# Side-chain replacements in a nanobody against a bacterial winged helix regulator

The target is a bacterial winged helix family transcriptional regulator, possibly just one domain of it.

Target: MGKVMILSFSEDEEDVCQRMLQIISESPRFEGCNVLQVEKHLSIGGMKLNLAEKNVVIHGAEVMLTNREFEILYLLAQSPGRVFSKEQIYDIVWQEPYSGDYNIVMSHIRHIREKIEDNPGKPLYCRTAN

Starting nanobody, numbered sequentially along the chain: QVQLVESGGGLVQAGGSLRLSCAASGSIFRILEMGWYRQAPGKQRELVAVISSRGRTKYADSVEGRSTISSDNAKNTVYLQLSSLKPEDTAVYYCNAIVRDEVLGNLPVLYWGQGTQVTVSS

Predicted structure:
Amino acid sequence: MGKVMILSFSEDEEDVCQRMLQIISESPRFEGCNVLQVEKHLSIGGMKLNLAEKNVVIHGAEVMLTNREFEILYLLAQSPGRVFSKEQIYDIVWQEPYSGDYNIVMSHIRHIREKIEDNPGKPLYCRTAN
Amino acid sequence: QVQLVESGGGLVQAGGSLRLSCAASGSIFRILEMGWYRQAPGKQRELVAVISSRGRTKYADSVEGRSTISSDNAKNTVYLQLSSLKPEDTAVYYCNAIVRDEVLGNLPVLYWGQGTQVTVSS
Repeated sequence: MGKVMILSFSEDEEDVCQRMLQIISESPRFEGCNVLQVEKHLSIGGMKLNLAEKNVVIHGAEVMLTNREFEILYLLAQSPGRVFSKEQIYDIVWQEPYSGDYNIVMSHIRHIREKIEDNPGKPLYCRTAN
Repeated sequence: QVQLVESGGGLVQAGGSLRLSCAASGSIFRILEMGWYRQAPGKQRELVAVISSRGRTKYADSVEGRSTISSDNAKNTVYLQLSSLKPEDTAVYYCNAIVRDEVLGNLPVLYWGQGTQVTVSS
């Protein structure tokens, strides 16, 4: 009879998790590994995004975003040096084959900036291409 | 997890052509965008071309008119055809994909390939 193992790793145990995944990747006959994200955070400066809860903490204070606003912020935060146009953001986030009113993207960007930026006119976190 | 495998790089003479390909594999629910970026020595990584899941393309000015990005959605593969190559096109070319993977279902996750060297000689 085979064996099943379920392991849970905290954030400070990520190095252990990665070493175990490396061992599994070196075993080509092993087919039964599933990795579930129990809690994942993305931190940039004073901002922390909790991917499980889809919430944002900035300078220690929780900020309420809509689900759409969070998706946009998370997209932009994953590649700080990569700037997205409103057309790209719409195509990635809305994924609708129907009308592409790209102004809805800029309305969402404005709302995100108002909620998280110290100076929404000179954004640090929520930057887009013109 | 999603892996991106690039191919098609190498040494090409100026004026020549090449075709880069990138295949995405792994826990893919939906590919939202794929594309190519490049980084020359001492320079920042820059856009070359992207194609969205709805077929919208965008090209950097430096390659517009001599590049074509296309996709084979059945194979989760993106292609970049570059022609009229110049020495300034020499760079490491990186595949990029934005994916709704099966585990994170509703968030767009960004992946990078390892890069493939393109060298254009005179």

Every structure and binding outcome here is computed, with no measured affinities behind them.

## 1. Val103→Ser and Gly105→Asn

With Val103→Ser and Gly105→Asn in CDR3, predicted binding improves over the starting nanobody. Val103 only grazes the target's Gln37, and Ser103 has no lasting contact. Gly105 has none either, but Asn105 hydrogen-bonds to the target's loop backbone at Leu51 and Ala52 and rests against its Lys54. The amide is the likelier contributor, though the replacements are not tested separately. This mutant becomes the template, the best design so far, on which further replacements are made.

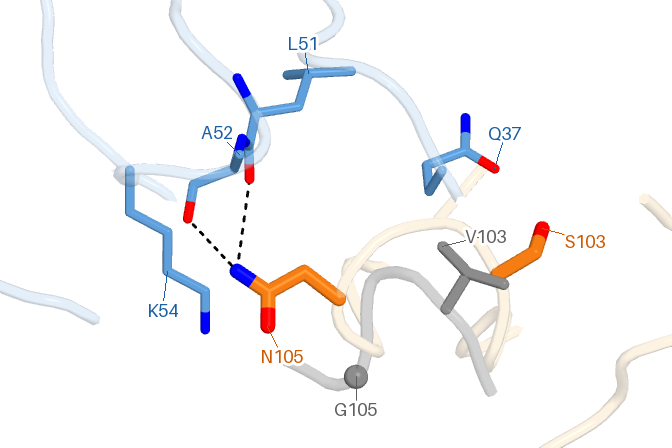
Gly105→Asn and Val103→Ser near target Gln37, Leu51, Ala52 and Lys54, with old side chains gray, new ones orange and target residues blue. The close-ups each come from a single predicted structure, whose polar contacts are dashed; some don't hold up in repeat predictions, and the text doesn't count them.

## 2. Glu33→Gln and Arg100→His

Glu33→Gln in CDR1 with Arg100→His in CDR3 sharply reduces predicted binding relative to the template. Glu33 normally forms a salt bridge with the target's Arg82, and Arg100 with its Glu71. Glutamine is neutral and histidine mostly so, which plausibly undoes those pairings. The mutant cannot be placed reliably on the target, and neither replacement can be singled out.

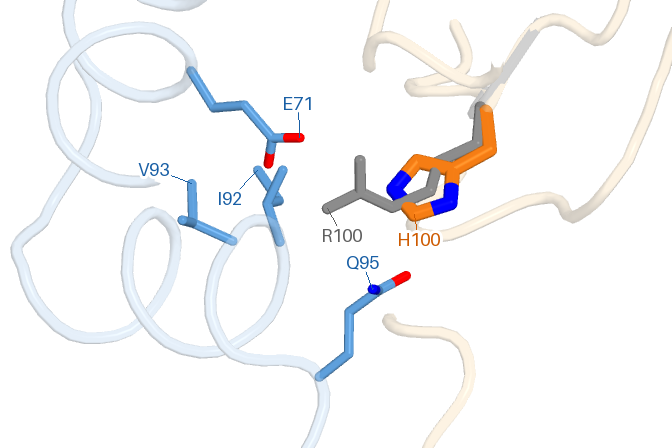
Arg100→His overlaid on the template's pose, near target Glu71, Ile92, Val93 and Gln95.

## 3. Asn96→Ile

Try Asn96→Ile in CDR3, and modelled binding drops. Asn96 hydrogen-bonds to the target's Arg82, which isoleucine's hydrocarbon side chain cannot do. The binder's framework Tyr37 also loses its hydrogen bond to that arginine, and Ile98 loses contact with target Phe84. Asn96 seems to help organize a polar network around Arg82.

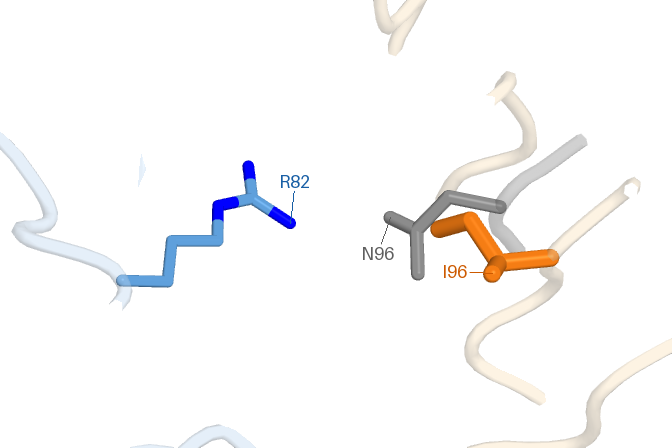
Asn96→Ile beside target Arg82.

## 4. Ser52→Ala and Leu104→Ser

With Ser52→Ala in CDR2 and Leu104→Ser in CDR3, the predicted association weakens. Position 52 only brushes the target's Asp91 either way, while the smaller Ser104 gives up most of leucine's contact with target Lys40. The binder's Arg54 also loses its salt bridge to Asp91, so the cost could arise in either loop.

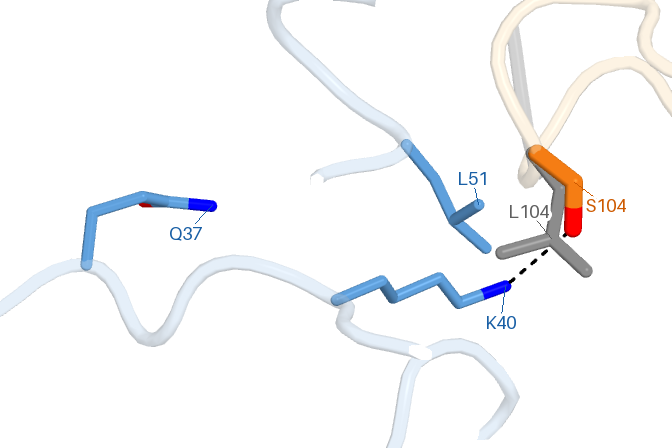
Leu104→Ser near target Gln37, Lys40 and Leu51.

## 5. Arg54→Phe and Leu107→Phe

The mutant bearing Arg54→Phe in CDR2 and Leu107→Phe in CDR3 falls far below the template in predicted binding. Phe54 still lies against the target, but lacks arginine's salt bridge to Asp91 and hydrogen bond to the Glu96 backbone. Phe107 keeps leucine's target partners, Leu51, Lys54, Phe70 and Tyr74, and adds Glu71, yet the binder's nearby Asn105 loses its contacts. Lost charge pairing and crowding by the larger ring are both plausible causes.

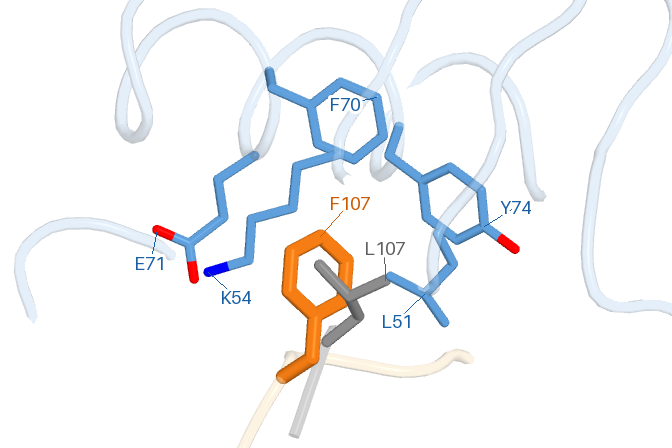
Leu107→Phe among target Leu51, Lys54, Phe70, Glu71 and Tyr74.

## 6. Asn105→Asp

With Asn105→Asp, predicted binding deteriorates versus the template. Aspartate gains a salt bridge to the target's Lys54 but loses the hydrogen bonds to the backbone of Leu51 and Ala52. An amide can donate hydrogen bonds to backbone carbonyls and a carboxylate cannot, which probably matters more here than the new charge pair.

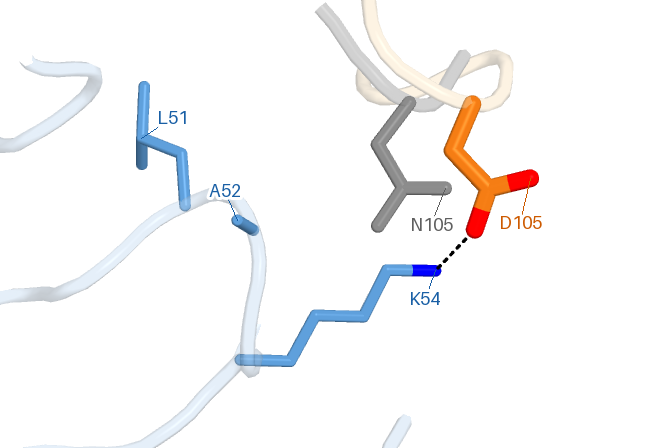
Asn105→Asp beside target Leu51, Ala52 and Lys54.

## 7. Arg56→Asn and Leu107→Val

Arg56→Asn in CDR2 together with Leu107→Val reduces predicted binding. Arginine's salt bridge to the target's Asp91 becomes a neutral hydrogen bond. The shorter Val107 still reaches target Leu51 and Tyr74, but no longer Lys54 or Phe70. Either loss could account for the result.

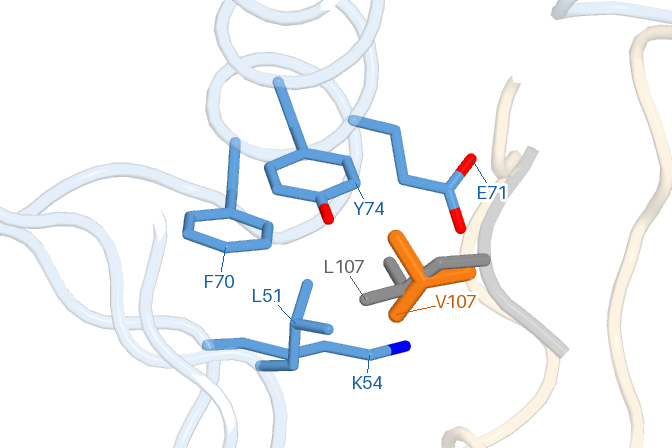
Leu107→Val among target Leu51, Lys54, Phe70, Glu71 and Tyr74.

## 8. Arg54→Leu and Ile98→Gln

Combine Arg54→Leu with Ile98→Gln in CDR3, and modelled binding drops. Leu54 touches the target's Asp91 and Glu96 without arginine's polar bonds. Gln98 trades isoleucine's hydrophobic contacts with target Leu75, Phe84 and Ile92 for a hydrogen bond to Gln78. The nanobody also shifts, and its Tyr37 and Asn96 lose their hydrogen bonds to target Arg82, so the cause is hard to localize.

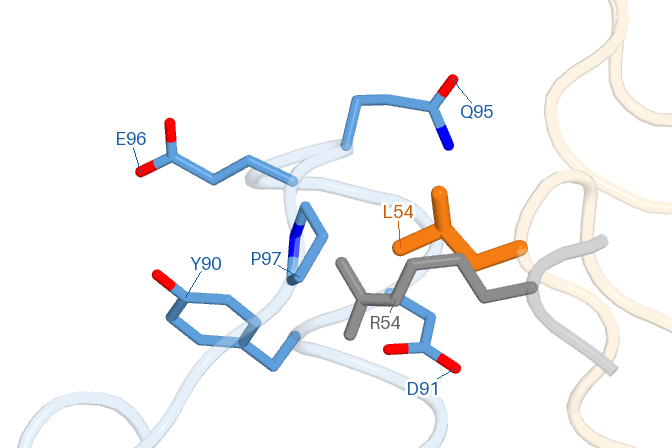
Arg54→Leu near target Tyr90, Asp91, Gln95, Glu96 and Pro97.

## 9. Glu33→Tyr

With Glu33→Tyr, the predicted association holds about level. The salt bridge to the target's Arg82 goes, but the ring lies against the helical Gln88, Asp91 and Ile92, and tyrosine hydrogen-bonds to Asp91. These contacts apparently compensate, so a negative charge is not essential here. With no clear gain, the template keeps Glu33.

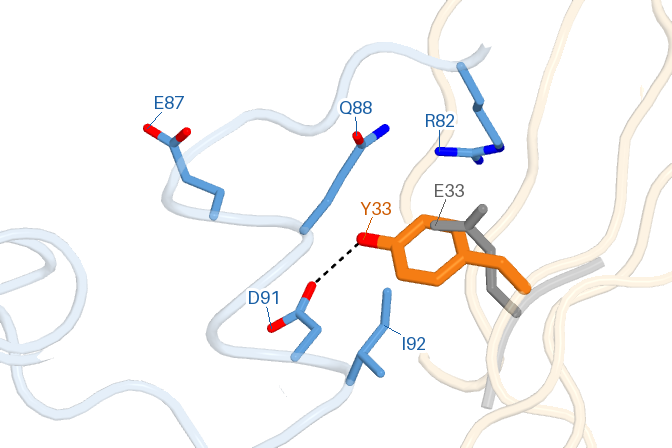
Glu33→Tyr near target Arg82, Glu87, Gln88, Asp91 and Ile92.

## 10. Arg56→Lys and Arg100→Phe

The mutant carrying Arg56→Lys and Arg100→Phe is predicted to bind far worse than the template, and yields no dependable bound structure. Lysine keeps the charge that pairs with the target's Asp91, whereas phenylalanine cannot form the salt bridge to its Glu71. Mutant 2 also loses Arg100 and fares similarly, which casts suspicion on that position without isolating it.

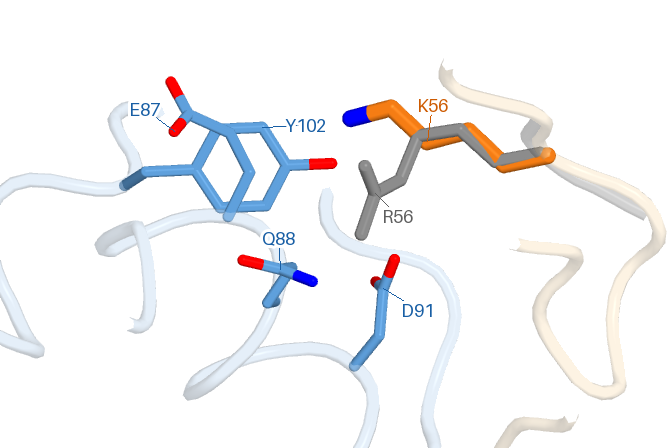
Arg56→Lys overlaid on the template's pose, near target Glu87, Gln88, Asp91 and Tyr102.

## 11. Asn96→Trp and Ile98→Lys

With Asn96→Trp and Ile98→Lys, predicted binding deteriorates severely. The placement is too uncertain to read new contacts from. Judging by the template, tryptophan puts bulk where a small amide bonds to the target's Arg82, and lysine brings a charge to its hydrophobic Leu75, Phe84 and Ile92. Both look like poor matches.

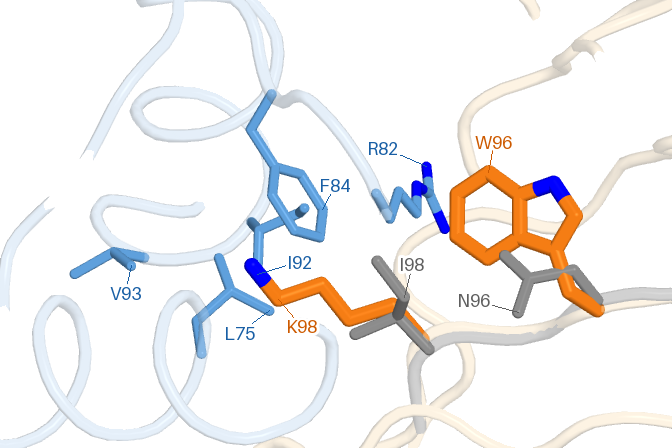
Ile98→Lys and Asn96→Trp overlaid on the template's pose, near target Leu75, Arg82, Phe84, Ile92 and Val93.

## 12. Leu32→Asp and Arg54→Gly

Leu32→Asp in CDR1 with Arg54→Gly lowers predicted binding. Asp32 stays against the target's Ile92 and hydrogen-bonds to Gln95, which leucine simply touches. Gly54 retains none of arginine's contacts with target Asp91, Glu96 and Pro97. Every mutant lacking Arg54 so far does worse, though each carries another replacement too.

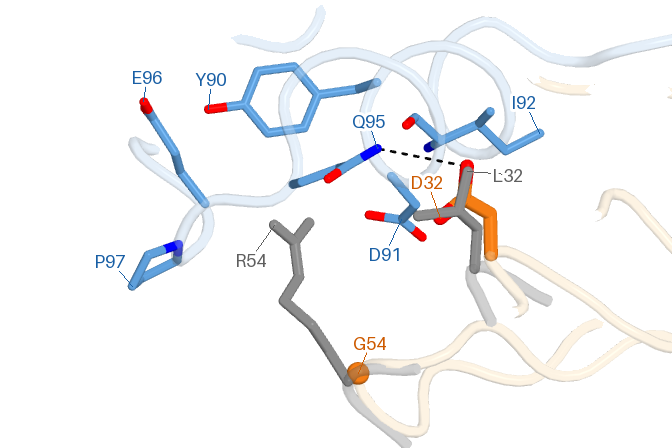
Arg54→Gly and Leu32→Asp near target Tyr90, Asp91, Ile92, Gln95, Glu96 and Pro97.

## 13. Leu110→Pro

Put Leu110→Pro into CDR3, and modelled binding drops. Leu110 hydrogen-bonds to the target's Gln78 through its backbone, while proline, having no backbone NH, merely rests against it. The binder's Pro108 also loses its backbone bond to Gln78, and Asn96 its bond to target Arg82, suggesting that the disturbance spreads along the loop.

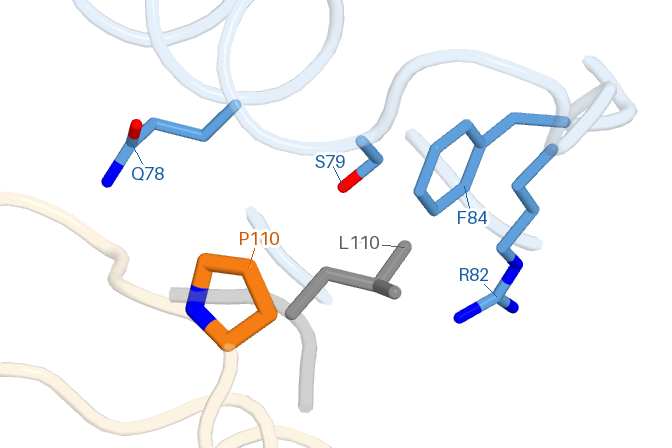
Leu110→Pro near target Gln78, Ser79, Arg82 and Phe84.

## 14. Val109→Thr

With Val109→Thr in CDR3, the predicted association improves. Valine only skims the target's Tyr74 and Gln78, whereas threonine sits against Tyr74 and hydrogen-bonds to it. The two side chains have nearly the same shape, so the hydroxyl probably adds a bond without disturbing the loop. This mutant becomes the template.

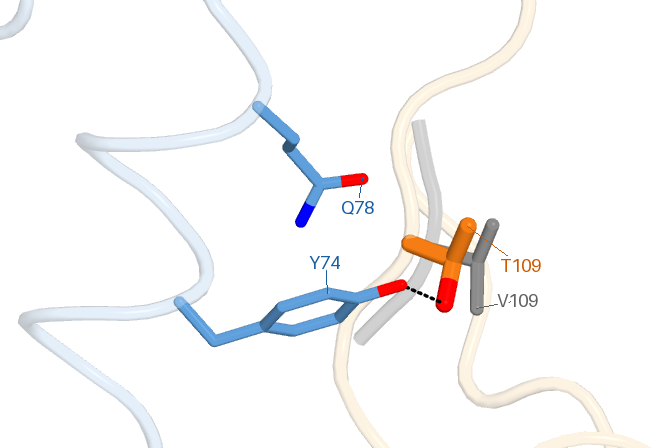
Val109→Thr beside target Tyr74 and Gln78.

## 15. Leu32→Val

The mutant bearing Leu32→Val performs much like the template in predicted binding. Leucine contacts the target's Gln95, while valine contacts Ile92 instead. The binder's Arg100 gains a hydrogen bond to the Ile92 backbone, but the changes bring no net benefit, and Leu32 stays.

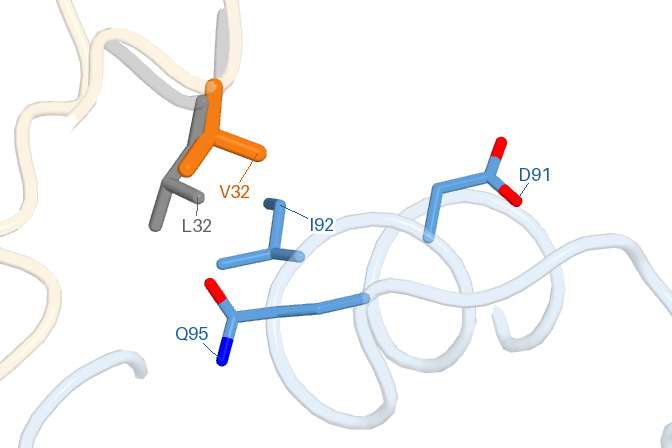
Leu32→Val near target Asp91, Ile92 and Gln95.

## 16. Ser103→Thr and Leu107→Thr

With Ser103→Thr and Leu107→Thr, predicted binding falls far below the template's. Neither residue at 103 holds a target contact. The smaller, more polar Thr107 keeps only the target's Tyr74, losing Leu51, Lys54 and Phe70, and the binder's Tyr37 and Asn96 no longer hydrogen-bond to target Arg82. Position 107 is the likelier cause, although an effect of Thr103 on loop shape cannot be excluded.

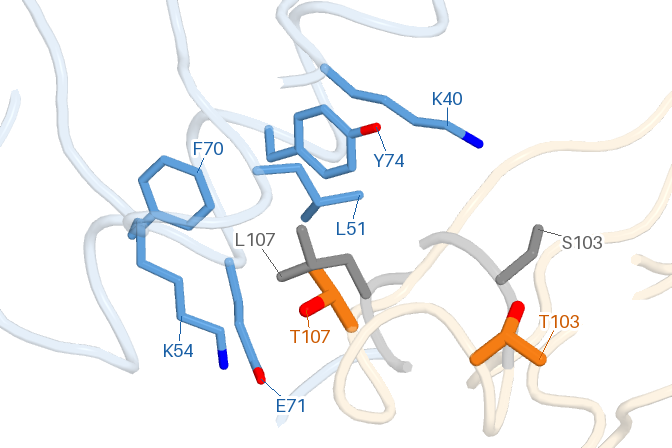
Leu107→Thr and Ser103→Thr near target Lys40, Leu51, Lys54, Phe70, Glu71 and Tyr74.

## What the predictions favor

The best design is mutant 14, which carries Val103→Ser, Gly105→Asn and Val109→Thr. It is predicted to bind far better than the starting nanobody, with moderate confidence in the modelled interface.

Final nanobody: QVQLVESGGGLVQAGGSLRLSCAASGSIFRILEMGWYRQAPGKQRELVAVISSRGRTKYADSVEGRSTISSDNAKNTVYLQLSSLKPEDTAVYYCNAIVRDESLNNLPTLYWGQGTQVTVSS

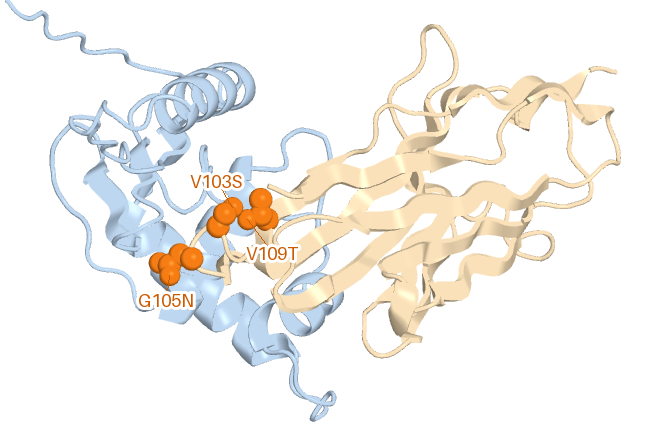
The final complex, with the target pale blue, the binder pale orange and side chains that differ from the start as orange spheres.

The predictions favor a CDR3 with hydrophobic anchors: Leu107 against the target's Leu51, Lys54, Phe70 and Tyr74, and Ile98 against its Leu75, Phe84 and Ile92. They also favor binder arginines facing acidic residues, with Arg54 and Arg56 at target Asp91 and Arg100 at target Glu71. These five positions are only ever changed alongside another, so their individual weights are uncertain.

The cleanest evidence concerns small, neutral hydrogen-bonding side chains: Asn96 for the target's Arg82, Asn105 for its Leu51 and Ala52 backbone, and Thr109 for its Tyr74. CDR1 looks more forgiving, accepting valine at 32 or tyrosine at 33.

In the binder, the predictions argue against proline at 110, where the backbone bonds to target Gln78, a hydrophobic residue at 96, and an acid at 105. More tentatively, they discourage removing the arginines, putting a polar or charged side chain at 98, or making 107 either larger or smaller than leucine.